# A nanobody against gamma-glutamylcyclotransferase

The target is gamma-glutamylcyclotransferase from Alphaproteobacteria: MTSDVDPERVILLFSYGTLQDPAVQLACFGRLLTGEPDTVAGYRRGTITIVEAGAPDPATYPILDASDDANDRVAGVVLTLDQAGLARADDYEGPEYRRVRVRTQSGRDAWVYIRA

The starting nanobody, numbered sequentially rather than by an antibody scheme: QVQLVESGGGLVQPGGSLRLSCAASGITGAILFTGWYRQAPGKQRELVARSIPRRGTSYADSVKGRFTISRDNDKSTVYLQMNSLKPEDTAVYYCNIVWMTSSETSADDSWGQGTQVTVSS

This is the structural model for those sequences.
Amino acid sequence: MTSDVDPERVILLFSYGTLQDPAVQLACFGRLLTGEPDTVAGYRRGTITIVEAGAPDPATYPILDASDDANDRVAGVVLTLDQAGLARADDYEGPEYRRVRVRTQSGRDAWVYIRA
Amino acid sequence: QVQLVESGGGLVQPGGSLRLSCAASGITGAILFTGWYRQAPGKQRELVARSIPRRGTSYADSVKGRFTISRDNDKSTVYLQMNSLKPEDTAVYYCNIVWMTSSETSADDSWGQGTQVTVSS
């Protein structure tokens, strides 16, 4: 029986947005994360406008869509985290995003948040 | 330039209430986090309340049910309503805001100067 609550499991997350930032990492995870530059092919970076809870004005965020051009690439950082960290990342990203598995150009198996 | 100005602290008896305000100016990007922290003498600064505009709020266990974080959308002001205050709530309270820069891959943050809350009979 596999368990999603194994705190020793290493999880990789490809971030193309603000989760790369130290201030966001401290606010979100309570610690800095190890990160390595990488790229993901087959996706295109765009923007999404979201009306935030308790705010009248929408805000604009980066988001990925799958691309018809397999040579499209997105630069970012692969972050190392644990199951608790992944749960916090899910809370931070919100319902406009969903996680999918990707293989980065450096050969890493990682999660990435894309358009839900 | 970003400035955060806290107000609303003071001396209050146990069981009393205070409302802290944090007036923000100069923020030009999407707010990612707002938070209230506190630091008692000889202790480390601790998170009291946090708001993620897209997801909601969370609180330290010691204040849950007594404190409420909120924001005035039009005035860039963050509040902390503190009810049923106890002597152990005595601390300097700090406001923190984290916002996205124009690069969309980085953020800035700022801290207020702190406002003293003293709960004593």

All structures and outcomes here are computed predictions, not laboratory measurements.

## The CDR2 arginines and CDR3

What happens when the nanobody takes R55F in CDR2 and A107G in CDR3?

By the model, it is far less likely to bind than the start, which remains the current lead. Binder Arg55 forms a salt bridge and a backbone hydrogen bond with target Asp91, and a phenylalanine side chain can make neither. Glycine removes the methyl group of binder Ala107, beside target Asp21. The variant cannot be placed reliably, so its own contacts are unknown.

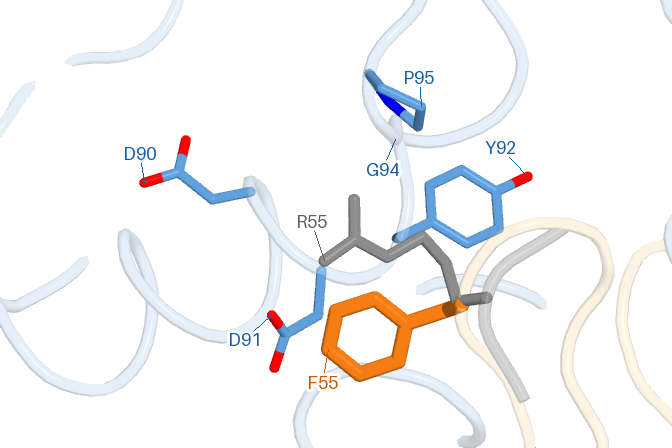
R55F overlaid on the earlier pose near target Asp91 and Gly94, with the old side chain gray, the new one orange and target residues blue. Each close-up shows one of several predicted models, with close polar atoms joined by dashes; the text counts only contacts that most of the models share.

How do M100E and S103D, both in CDR3, fare?

Predicted binding becomes far less likely. Binder Met100 rests against target Thr18 and Tyr61, while binder Ser103 only grazes target Arg45. No dependable pose emerges, but putting a charge in methionine's partly nonpolar site may be costly.

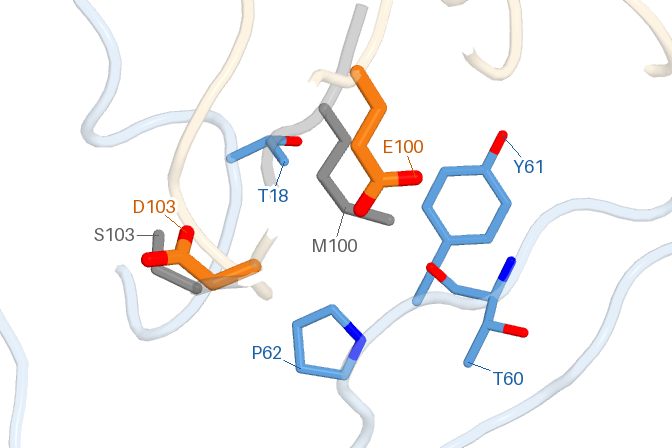
M100E and S103D near target Thr18, Tyr61 and Pro62.

What about R55S together with A107R?

The model finds this design far less likely to bind. Serine lacks the reach and charge that binder Arg55 offers target Asp91. Arginine at 107 could in principle pair with target Asp21, but may be too bulky. Without a trustworthy pose, both explanations are inferences.

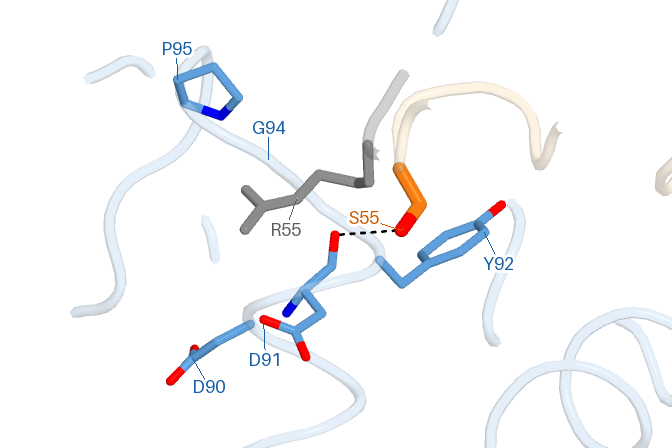
R55S near target Asp91, Tyr92 and Gly94.

What comes of R50S in CDR2 with S106L in CDR3?

Binding is far less likely, by the model, and no clear placement results. Serine is probably too short to keep the hydrogen bond from binder Arg50 to the backbone of target Ala27. Leucine adds nonpolar bulk where binder Ser106 only brushes target Thr18 and Asp21, both polar.

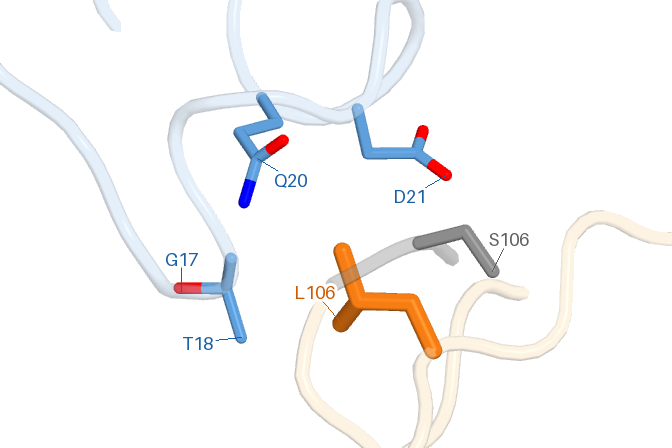
S106L near target Thr18, Gln20 and Asp21.

## CDR3 around target Arg45

How does CDR3 respond to S103R and A107M?

The design is predicted to be far less likely to bind. Arginine at 103 brings positive charge toward target Arg45, and methionine may crowd the place where binder Ala107 hydrogen-bonds through its backbone to target Asp21. The pose is too uncertain to confirm either idea.

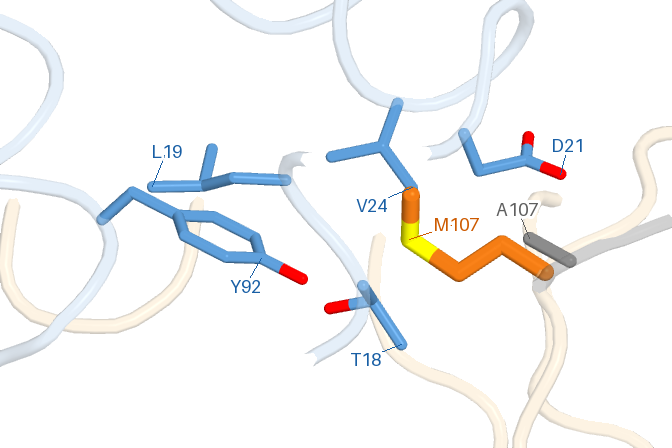
A107M overlaid on the earlier pose near target Asp21 and Val24.

What do S58D in CDR2 and E104T in CDR3 do?

They make binding more likely, by the model, and this design becomes the current lead. Binder Ser58 has no consistent partner, whereas Asp58 forms a salt bridge with target Arg88. At binder position 104, threonine trades glutamate's salt bridge with target Arg45 for a hydrogen bond and stays against target Pro62.

Binder Arg55 also moves its salt bridge from target Asp91 to Glu96 and gains a hydrogen bond to the backbone of target Glu93. The charge pair at 58 plausibly helps, though neither change is tested alone.

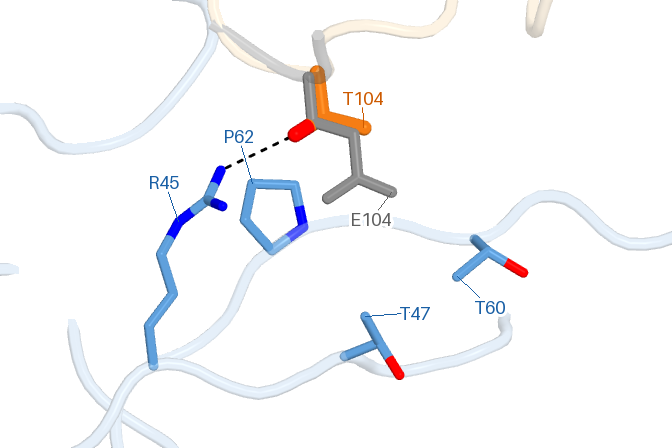
E104T near target Arg45 and Pro62.

What if that design takes M100V and T104R in CDR3?

Its modelled chance of binding falls steeply, and it has no reliable pose. Valine may be too short to replace binder Met100 against target Thr18 and Tyr61. Arginine at 104 puts a like charge where threonine hydrogen-bonds to target Arg45.

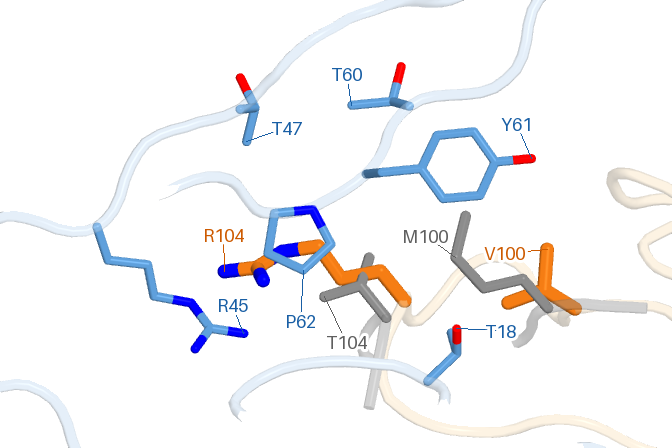
T104R and M100V near target Thr18, Arg45, Tyr61 and Pro62.

## CDR1, CDR2 and their neighbours

What is the effect of A30P in CDR1 with V98I in CDR3?

The nanobody is more likely to bind, by the model, so both changes join the current lead. Binder Pro30 keeps alanine's contact with target Tyr61 and also reaches target Ala59. Binder Ile98 sits against target Ala23, as valine does. Elsewhere, binder Thr105 meets target Gln20 and binder Arg54 leaves target Tyr61. A snugger nonpolar fit or a stiffer CDR1 could explain the gain, but the credit cannot be divided.

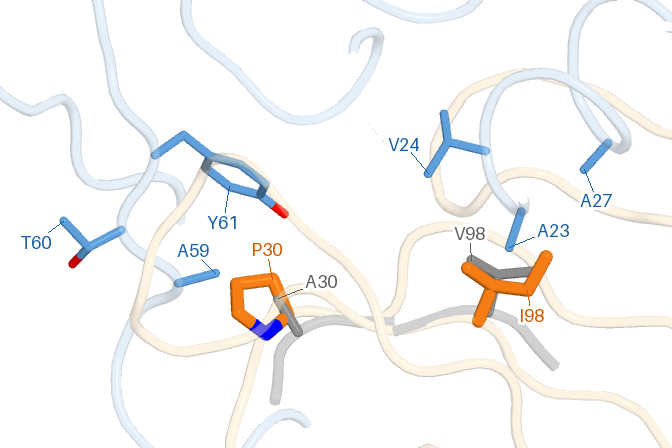
A30P and V98I near target Ala23, Ala59 and Tyr61.

Where do R50F in CDR2 and A107G in CDR3 leave the design?

The model makes it far less likely to bind and cannot settle on a pose. Binder Arg50 lies near the like charge of target Arg88, but it also touches target Ala27 and hydrogen-bonds to its backbone. Phenylalanine would remove the bond along with the repulsion, and glycine may loosen CDR3 beside target Asp21.

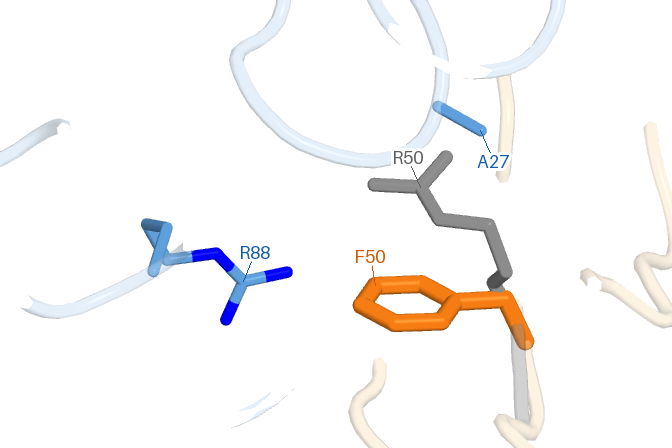
R50F overlaid on the earlier pose near target Ala27 and Arg88.

How about R54T in CDR2 with S106D in CDR3?

This pair is less likely to bind, by the model. Binder Arg54 forms salt bridges with target Glu52 and Glu96 and leans on target Ile50, while threonine keeps only a contact with Glu52. Binder Asp106 lands near target Asp21, another negative charge. Both changes appear to worsen the charge match, despite an added contact between framework Asn73 and target Gly54.

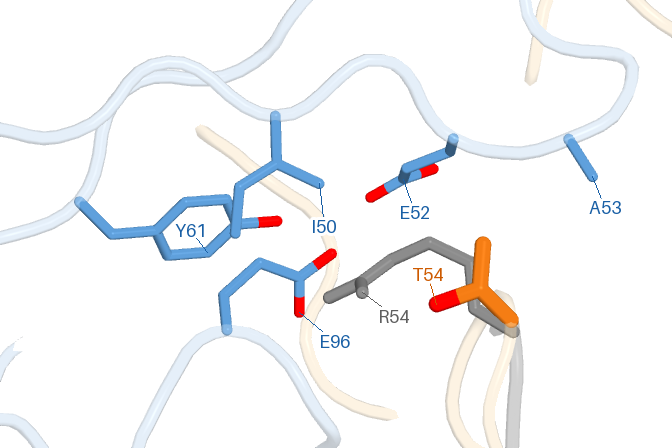
R54T near target Ile50, Glu52 and Glu96.

What follows from L32D in CDR1 and R54E in CDR2?

Predicted binding is far less likely, with no credible placement. Glutamate at 54 would face target Glu52 and Glu96, turning attraction into repulsion. Aspartate puts a charge where nonpolar binder Leu32 meets target Thr18. Either could account for the loss.

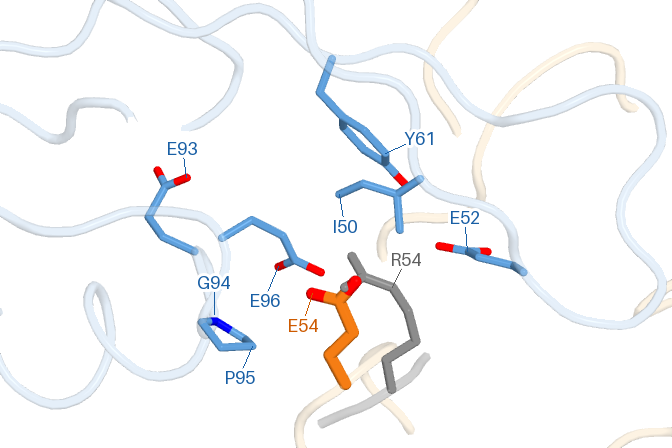
R54E overlaid on the earlier pose near target Glu52 and Glu96.

## Around target Thr18 and Asp21

What do M100L and S106N do to CDR3?

They leave the nanobody far less likely to bind, by the model. Binder Met100 lies against target Thr18, Tyr61 and Pro62, but leucine only skims Thr18 and Thr60. Binder Asn106 hardly meets target Asp21, and binder Thr105 loses target Gln20. Methionine's long, unbranched chain seems to fit where leucine does not, although S106N may contribute.

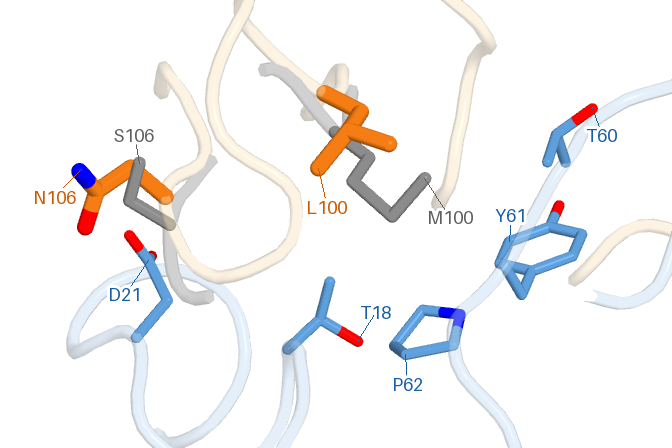
M100L and S106N near target Thr18, Asp21, Tyr61 and Pro62.

How does R55K in CDR2 fare alongside A107T in CDR3?

The computed likelihood of binding drops sharply. Lysine keeps the charge and hydrogen-bonds to the target backbone at Tyr92 and Glu93, but loses arginine's contacts with target Asp91 and its salt bridge to target Glu96. Binder Thr107 adds a hydrogen bond to target Asp21 and touches target Val24, while binder Thr105 loses target Gln20. Charge alone may not suffice at 55, or threonine may displace CDR3.

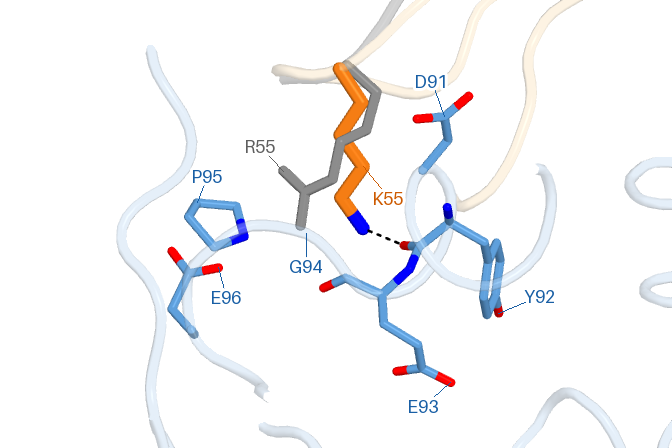
R55K near target Asp91, Tyr92, Glu93 and Glu96.

What happens with L32I in CDR1 and S106A in CDR3?

By the model, binding is far less likely. Binder Ile32 keeps target Thr18 and adds target Tyr92, and binder Ala106 is as peripheral as serine. However, binder Phe33 loses target Val24, and binder Arg55 no longer rests against target Asp91. Isoleucine's branch near the backbone may disturb its neighbours, but these small shifts do not fully explain so large a fall.

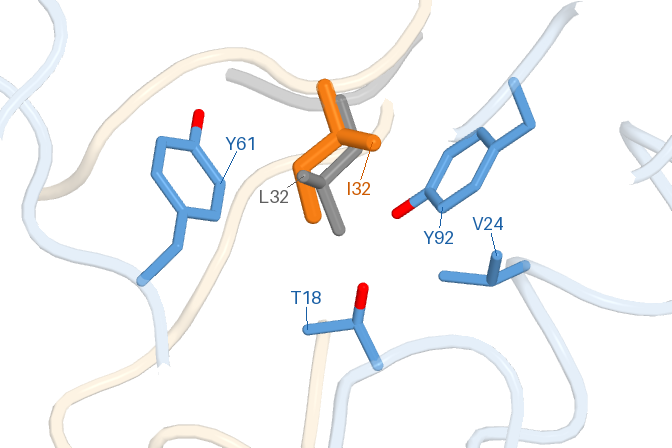
L32I near target Thr18, Val24 and Tyr92.

## CDR2 and the base of CDR3

What results from P53S in CDR2 and D109E in CDR3?

The model rates this design more likely to bind, and it becomes the current lead. The contacts do not explain why. Binder Ser53, like proline, only grazes target Glu52, and binder Glu109 touches target Ala23 less than aspartate does.

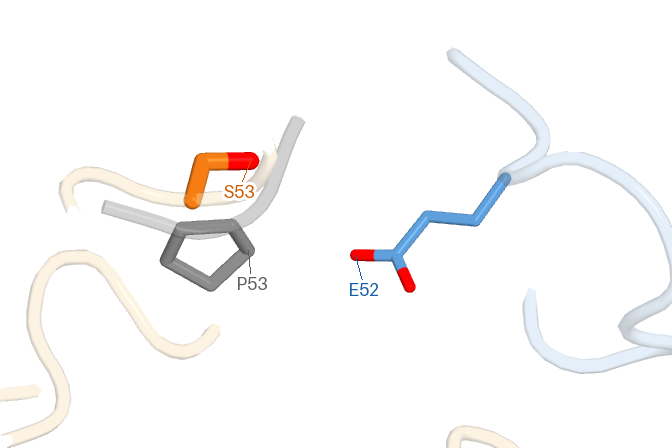
P53S near target Glu52.

What about I52Q in CDR2 with I98V in CDR3?

Binding is predicted to be less likely, so the current lead stands. Binder Gln52 keeps isoleucine's contact with target Tyr92 and adds a hydrogen bond to the backbone of target Asp91. Yet binder Val98 only brushes target Ala23, where isoleucine sits firmly, and binder Met100 loses target Pro62. The looser packing may outweigh the new bond.

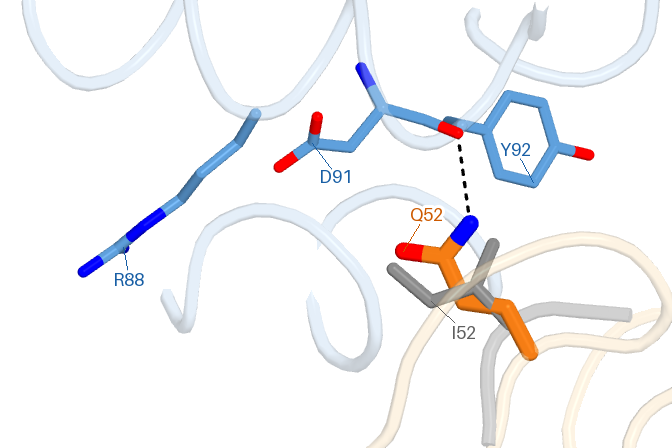
I52Q near target Arg88, Asp91 and Tyr92.

## The whole interface

The best design carries A30P, P53S, S58D, V98I, E104T and D109E, and by the model it is far more likely to bind than the start.

Its sequence: QVQLVESGGGLVQPGGSLRLSCAASGITGPILFTGWYRQAPGKQRELVARSISRRGTDYADSVKGRFTISRDNDKSTVYLQMNSLKPEDTAVYYCNIIWMTSSTTSADESWGQGTQVTVSS

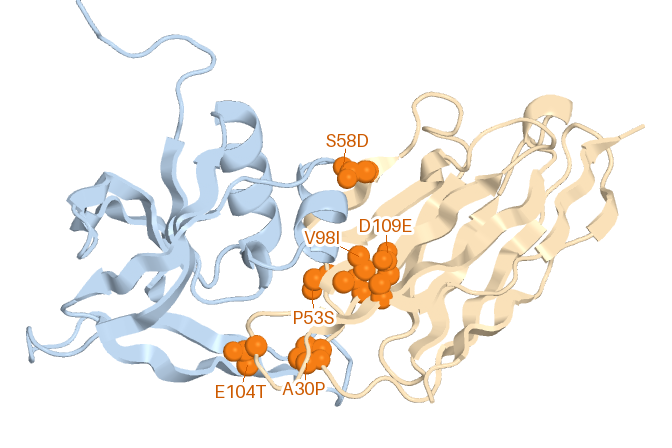
The final complex, with the target pale blue, the binder pale orange and side chains that differ from the start as orange spheres.

What does this target want from a binder?

The predictions favor well-fitted nonpolar side chains: binder Pro30 on target Ala59 and Tyr61, Leu32 on target Thr18, and Phe33 among target Val24, Ala27, Cys28 and Tyr92. Binder Ile52 covers target Tyr92, Ile98 meets target Ala23, and flexible Met100 spans target Thr18, Tyr61 and Pro62.

They also favor binder arginines at 54 and 55, by target Glu52 and Glu96, and at 50, bonded to the backbone of target Ala27. Binder Asp58 complements target Arg88. In CDR3 they favor threonine at 104 against target Pro62, serine at 106, and a small alanine at 107 whose backbone bonds to target Asp21.

Because changes come in pairs, these single-position preferences are inferences. The predictions argue against removing those arginines, introducing like charges near target Asp21, Arg45 or Glu52, and putting acids at binder position 32 or 100. Even conservative swaps at binder positions 32, 55 and 100 appear only in designs modelled as far less likely to bind.